Designing a minibinder for a YbjN domain-containing protein

The surface this binder covers, on a YbjN domain-containing protein from Actinomyces, has three parts: a leucine-rich helix near the N-terminus, a set of strands mixing hydrophobic and charged side chains, and the loops beside them. The 88-residue minibinder lays its first helix across all three, supported by its other helices and loops. Every structure here is computed, and every binding outcome is inferred from those models rather than measured.

Target sequence: MSPAGRPRTWRALLASLLGAVRPPRRPEPRAPEPAPRQVVEREPAAALEVPALSLGRVRSMLSKSMGYHVRDHVDEEHPSLLGTWNGFPFVIEEPAEHPGWLLVSGDWQEPALPGQRDELAASVNDWNRDKFFPTVALVDTPVGPLVRTIYLVDLTTGVTDRQLRLHLNTALASCTQALAEVRPLLPEL

Starting binder: MPINNFSGYPGGDFIYLMHRAIFNLLAGAPITPRQKELARELYEKYKDTDLYVDEDDLEAFLELDPEDIDPDEITPEEYRQLREFMRQ

Backbone model:
Amino acid sequence: MSPAGRPRTWRALLASLLGAVRPPRRPEPRAPEPAPRQVVEREPAAALEVPALSLGRVRSMLSKSMGYHVRDHVDEEHPSLLGTWNGFPFVIEEPAEHPGWLLVSGDWQEPALPGQRDELAASVNDWNRDKFFPTVALVDTPVGPLVRTIYLVDLTTGVTDRQLRLHLNTALASCTQALAEVRPLLPEL
Amino acid sequence: MPINNFSGYPGGDFIYLMHRAIFNLLAGAPITPRQKELARELYEKYKDTDLYVDEDDLEAFLELDPEDIDPDEITPEEYRQLREFMRQ
Repeated sequence: MSPAGRPRTWRALLASLLGAVRPPRRPEPRAPEPAPRQVVEREPAAALEVPALSLGRVRSMLSKSMGYHVRDHVDEEHPSLLGTWNGFPFVIEEPAEHPGWLLVSGDWQEPALPGQRDELAASVNDWNRDKFFPTVALVDTPVGPLVRTIYLVDLTTGVTDRQLRLHLNTALASCTQALAEVRPLLPEL
Repeated sequence: MPINNFSGYPGGDFIYLMHRAIFNLLAGAPITPRQKELARELYEKYKDTDLYVDEDDLEAFLELDPEDIDPDEITPEEYRQLREFMRQ
């Protein structure tokens, strides 16, 4: 019985790419102790009425309540959800640097052409000036500029299911709108 | 001072493109026709360098759909490296 060749092929390709470009890591002394993570626990979120954010609640809301298809990543240290909305790839997580915060971030599938950077930056700036959500970032890549959207909200005091649904709807709707509407301004002529 | 610069490593544009494609597939987004064309162009540019990628493996990869990818097949270390690479 032959193994599934395509899954092995892409994993072999990934391993080769990661090994080929991985610079020697400079040894970085670990902070003797990450004091912010050990700060005295704040009071629990307002009583029993406002439960804490968890990625499990987010997954259940997206898949069971809102009917979306999401893919889990198994990294227990930094779990995240992956998904696609309107063809755009998304990550949904609690950022490692900000536990209790909800991050919804979507990207263009592919960068624009390198020559379009200035026109794209202008469009990104216009979006950020005119809209409250989401934040749009222009990420320089070796093959051209990429549009990334960021919806980030502090839920460290807890969030109800109704509030969580509103955050997820707002994040996905605003991010997909920005990803679809931000475009290089085309020169006339 | 380079920012988000892969030019100090041979084939950095090709390597970024392939990492982007892998990340997109994991998230459920297909490889676009432009990505396929660019991947082939960059592969030809670098195929005689230390960057070893079998052309048949590249072509098989470029024809994958997101449904062909099981997210459980990527290790946590590989995923963290992919995410870290994509941030730069």

Each variant makes one mutation in the parent, the best binder so far, and the mutation is carried forward only if it improves on that parent.

1. Q: What's the binding verdict on R87K? A: Indifferent: no real change is predicted. In the binder's C-terminal tail, arginine and lysine alike only graze target R148. The swap preserves the positive charge at a marginal contact, which probably explains the flat result. The starting design remains the parent.

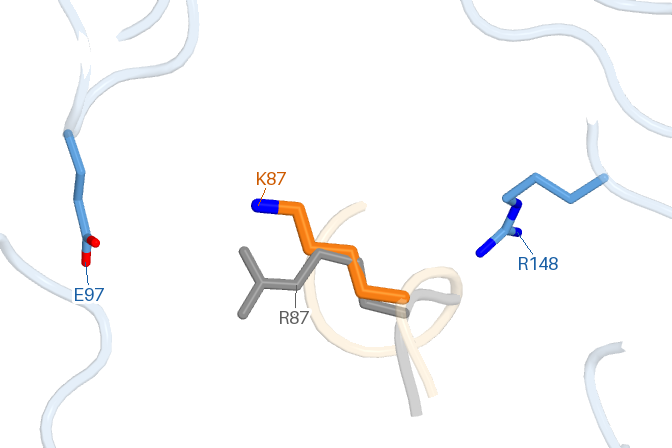
R87K beside target E97 and R148, with the old side chain in gray, the new one in orange and target residues in blue. These views use one predicted model apiece and draw its polar contacts as dashes; only those that persist from model to model count as bonds in the text.

2. Q: Does L51H raise binding? A: It doesn't; predicted binding is flat. Neither leucine nor histidine makes a lasting contact with the target from this binder loop, so the added polarity seems to matter little. The parent keeps L51.

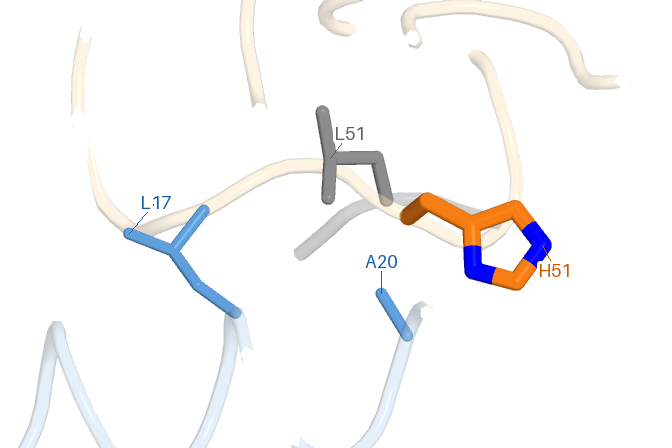
L51H, shown with target L17 and A20.

3. Q: Does L25H compromise binding relative to the parent? A: Yes, severely, according to the prediction. In the binder's first helix, L25 hydrogen-bonds through its backbone to target R71. Histidine loses that bond and leans against target W10, while binder R34 loses its salt bridge to target E110. The polar ring may disturb how the helix sits, and L25 stays.

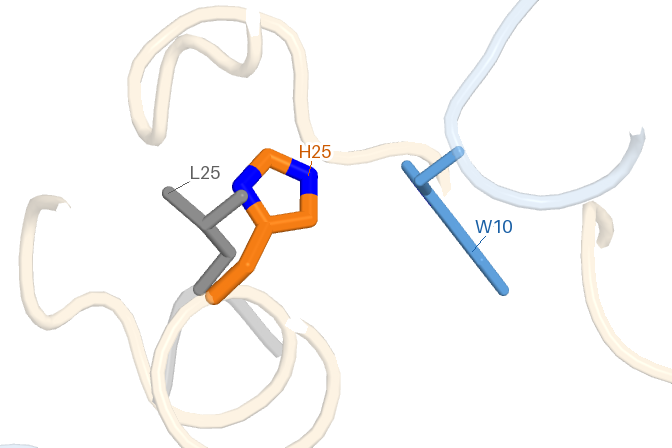
L25H, shown with target W10.

4. Q: Should I expect P66F to boost binding? A: No, expect a steep decline. The backbone of this binder loop proline hydrogen-bonds to target R71, whereas phenylalanine merely rests against the arginine. Proline restricts backbone motion and may hold the loop in the shape that the bond needs. The mutation is dropped.

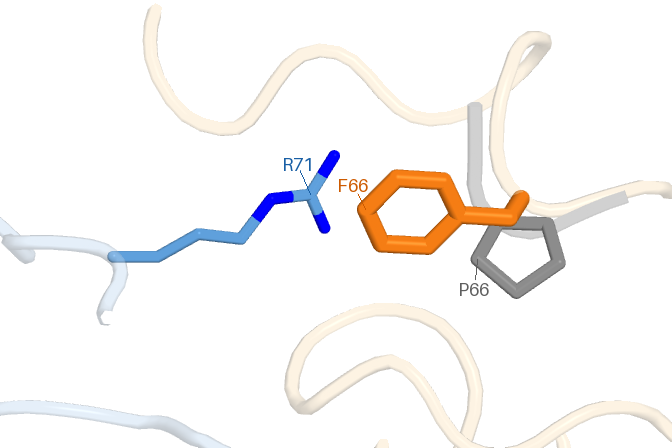
P66F next to target R71.

5. Q: What's the verdict on Y79F? A: Indifferent: modelled binding is about the same. In the binder's fourth helix, either ring lies against target H73 and L82. Removing the hydroxyl costs a hydrogen bond to target S80, apparently a dispensable one. The parent keeps tyrosine.

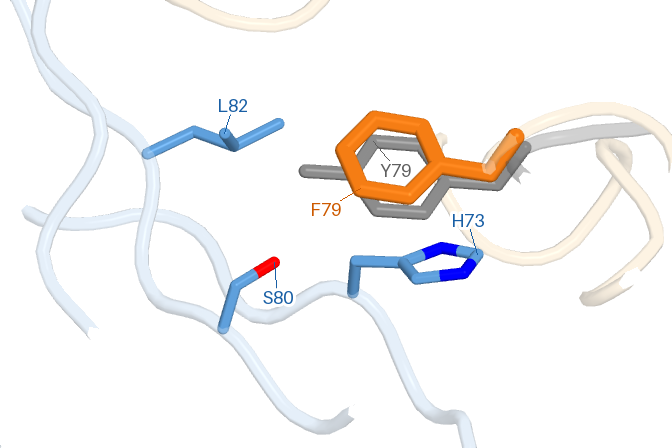
Y79F with target H73, S80 and L82.

6. Q: Can you say whether E77D raises binding? A: It doesn't; computed binding holds level. This mutation shortens an acidic side chain in the binder's fourth helix. Neither version steadily engages the target, so there is probably little to gain or lose, and E77 stays.

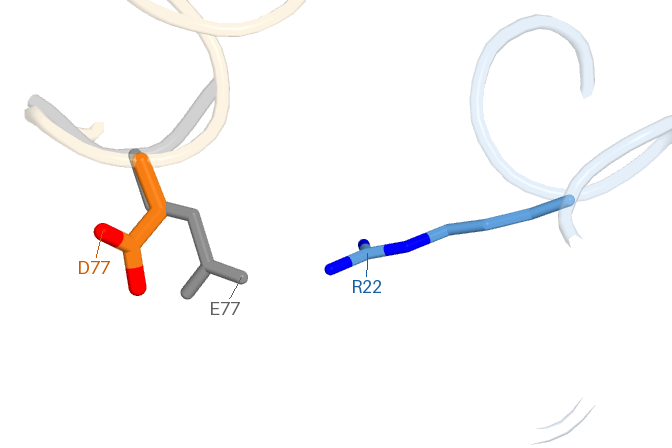
E77D, shown with target R22.

7. Q: Does F85M compromise binding relative to the parent? A: No, it's a predicted improvement. Phenylalanine in the binder's fourth helix touches target V21, while methionine has no consistent target partner. The contacts don't explain the gain, though a flexible side chain might let the helix settle more comfortably. F85M is carried forward in the new parent.

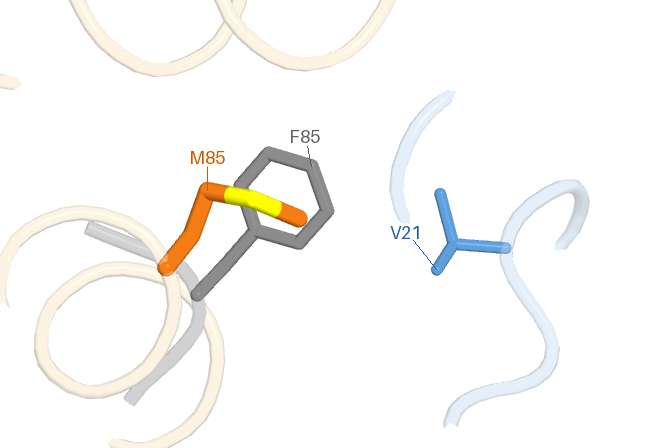
F85M, shown with target V21.

8. Q: Should I expect E78K to boost binding? A: No, expect a large drop. Binder E78, in the fourth helix, forms a salt bridge with target R11 and touches target L14 and L18. Lysine contacts target A15 and L18 but loses the bridge. Reversing the charge near an arginine is the likely cost, and E78 stays.

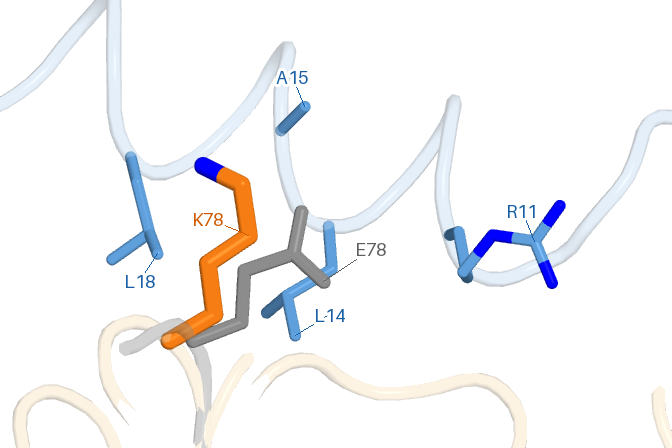
E78K with target R11, L14, A15 and L18.

9. Q: What's the binding verdict on L26E? A: Unfavorable: weaker binding is predicted. This first-helix position keeps its backbone bond to target R71, and glutamate adds a hydrogen bond to target H73 and contact with target L82. Partly burying a charge may cost more than those additions repay, and binder A29 and P30 also let go of target Q109. The parent is unchanged.

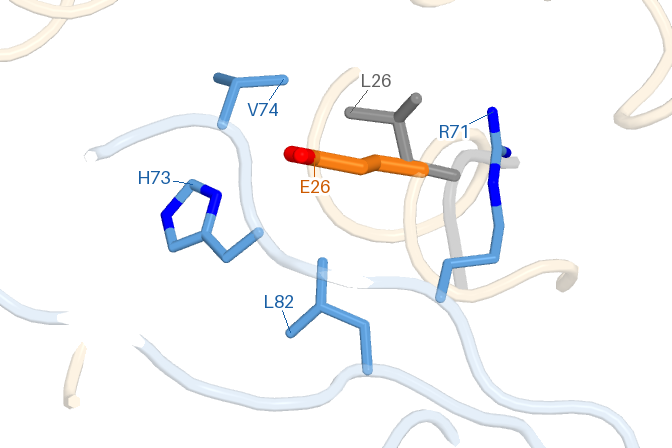
L26E with target R71, H73, V74 and L82.

10. Q: Does P66Y raise binding? A: It doesn't; it sharply lowers predicted binding. Tyrosine lies against target R71 and hydrogen-bonds to both it and target H69, but the binder loop's backbone bond to that arginine disappears. As with phenylalanine, side-chain contacts seem a poor substitute for proline's geometry. P66 stays.

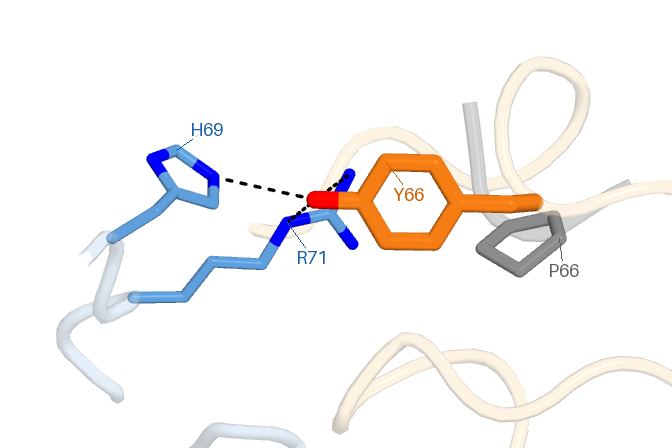
P66Y beside target H69 and R71.

11. Q: Does A27E compromise binding relative to the parent? A: Yes, the predicted loss is large. Binder A27, at the end of the first helix, nestles against target P89 while its backbone hydrogen-bonds to target T84. With glutamate the binder cannot be placed reliably, so its new contacts are unknown. Such a close approach probably leaves no room for a long, charged side chain. Alanine stays.

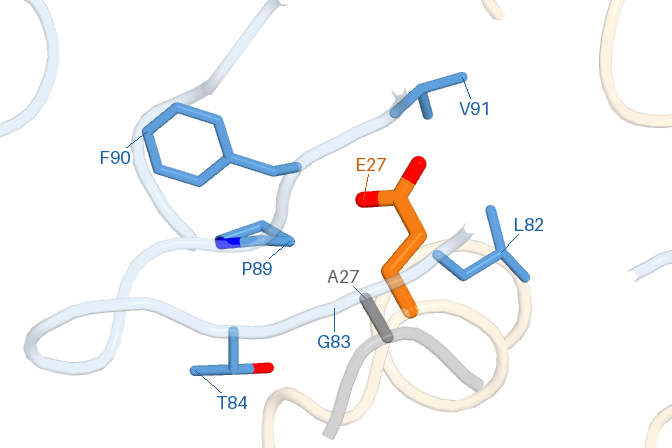
A27E with target residues including T84, P89 and V91.

12. Q: Should I expect P66S to boost binding? A: No, expect a major decline. Serine only brushes target R71, and the binder loop's backbone bond is lost again. Since a small residue fares as poorly as the aromatic ones, the problem appears to be the loss of proline rather than added bulk. The mutation is discarded.

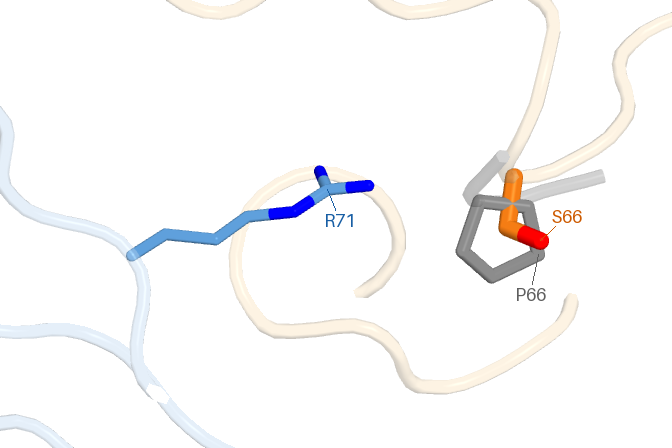
P66S next to target R71.

13. Q: What's the verdict on M86Y? A: Unfavorable: modelled binding is much weaker. Tyrosine keeps this fourth-helix position's backbone bond to target R148, touches target V91 and D107, and hydrogen-bonds to the latter. Those additions don't explain the loss, although a rigid ring may fit less easily than methionine. M86 stays.

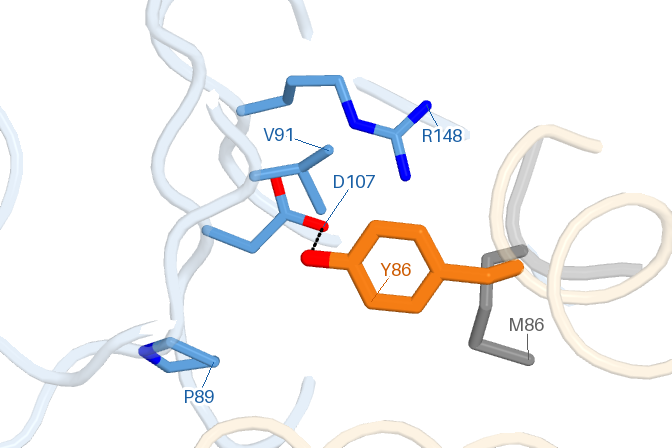
M86Y with target P89, V91, D107 and R148.

14. Q: Can you say whether D13L raises binding? A: It doesn't; computed binding falls a long way. Binder D13, in the first helix, sits against target P142. Leucine also reaches target V143, while binder P30 loses its backbone bond to target Q109. The cause is unclear, but aspartate's charge or polarity may matter more than extra hydrophobic contact. D13 stays.

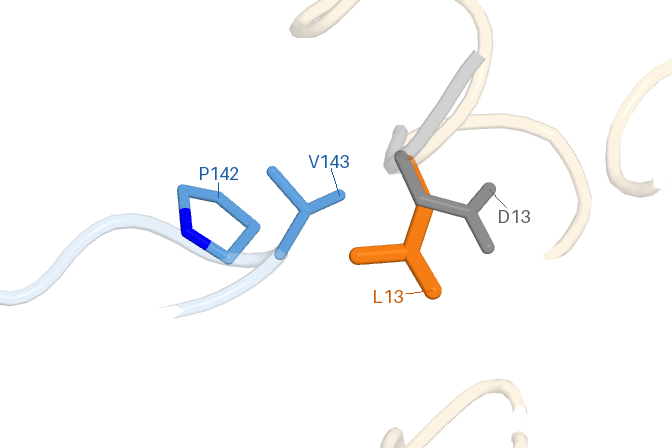
D13L beside target P142 and V143.

15. Q: Does L26F compromise binding relative to the parent? A: Yes, it is predicted to weaken it. The first helix's backbone bond to target R71 survives, and the new ring meets target W10. However, binder L64, I69 and E73 stop nestling against that tryptophan, suggesting that the ring crowds out its neighbours. Leucine stays.

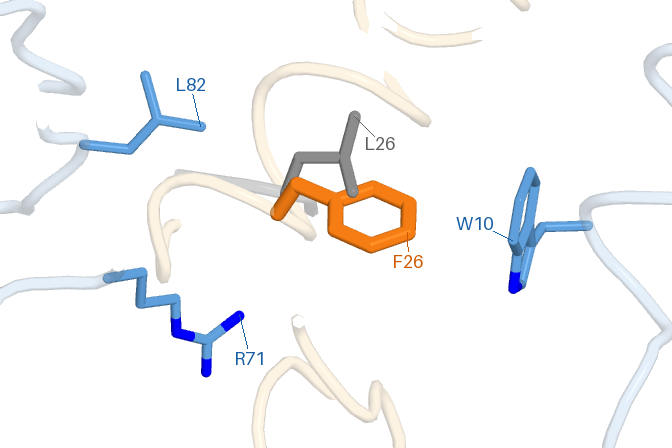
L26F with target W10, R71 and L82.

16. Q: Should I expect I74M to boost binding? A: No, expect no real change. In the loop before the binder's fourth helix, isoleucine touches target W10 and L14. Methionine keeps the leucine contact, loses the tryptophan and gains a backbone bond to target H73. The trade looks roughly even, and I74 stays.

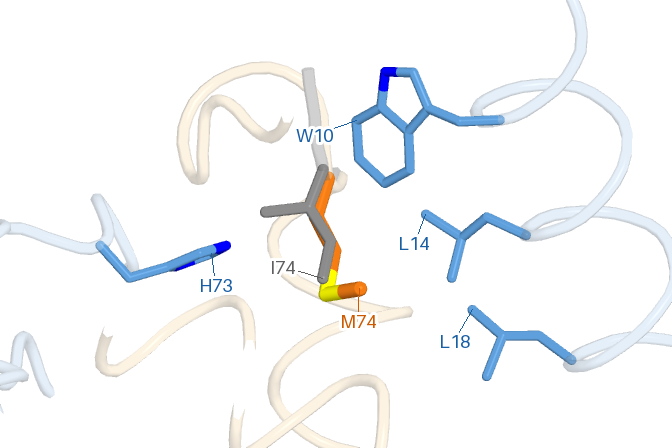
I74M with target W10, L14, L18 and H73.

17. Q: What's the binding verdict on E73R? A: Favorable: stronger binding is predicted. Glutamate in this binder loop touches and hydrogen-bonds to target W10, whereas arginine only skims target S16 and G19. The pose shifts: binder F14, M18 and H19 now gather around target W10, while binder I15 leaves target V21. The gain probably comes from this repacking more than from arginine's own contacts. E73R joins F85M in the parent.

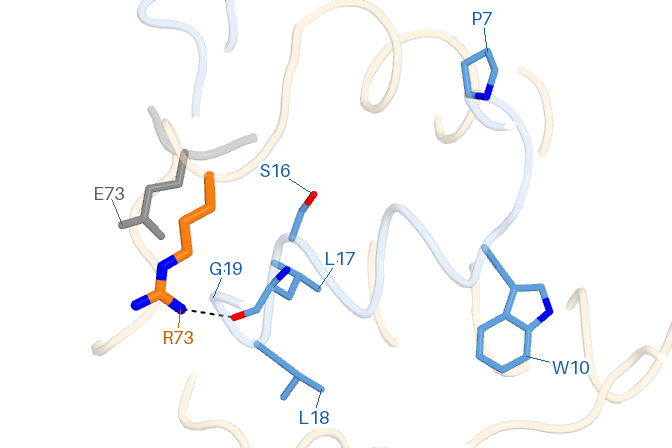
E73R with target residues including W10, S16 and G19.

18. Q: Does N24R raise binding? A: It doesn't; it greatly lowers predicted binding. Binder N24, in the first helix, rests against target P89 and hydrogen-bonds to the backbone of target Q109. Arginine keeps that bond but leaves the proline to lie along the glutamine, which binder A29 and P30 no longer engage. The longer side chain seems to disrupt a snug junction, so N24 stays.

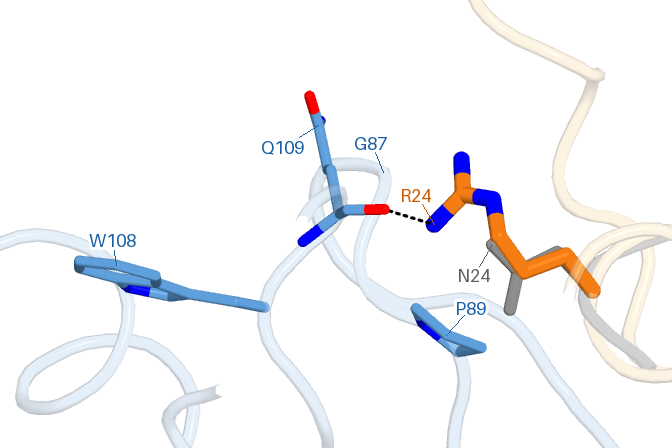
N24R with target G87, P89, W108 and Q109.

The best design overall is F85M+E73R. It is predicted to bind far better than the starting design, and its interface is modelled with confidence.

Final binder: MPINNFSGYPGGDFIYLMHRAIFNLLAGAPITPRQKELARELYEKYKDTDLYVDEDDLEAFLELDPEDIDPDRITPEEYRQLREMMRQ

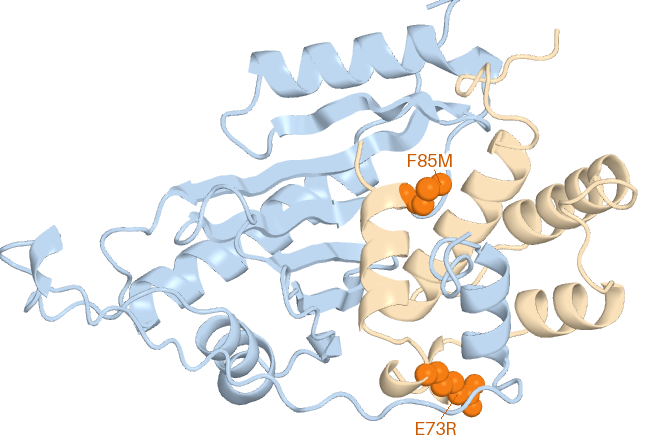
The final complex, with the target in pale blue, the binder in pale orange and the side chains introduced by F85M+E73R as orange spheres.

What does this target want from a binder? The predictions favor a closely fitted first helix, with a small alanine at binder position 27 against target T84 and P89, a compact asparagine at 24, and leucines at 25 and 26, whose backbones bond to target R71. They also favor aspartate at binder position 13 and proline at 66, where every replacement tried loses the backbone bond to that same arginine.

Around this core, the final model places binder F14, M18 and H19 against target W10, binder F23 against target L82 and V91, and binder R20, R34 and R83 in salt bridges with target D107, E110 and E93, respectively. No variant tests those positions directly. Among the tested binder positions, the predictions favor arginine at 73 and methionine over the aromatics compared at 85 and 86, and they accept either tyrosine or phenylalanine at 79. Glutamate beats lysine at 78, although that comparison precedes the pose shift and its salt bridge is absent from the final model.

The predictions discourage adding bulk or charge at binder positions 24 to 27, replacing the loop proline, or choosing a side chain simply because it touches more of the target. Several mutations add contacts and fare worse, while both retained mutations make less direct contact than the residues they replace.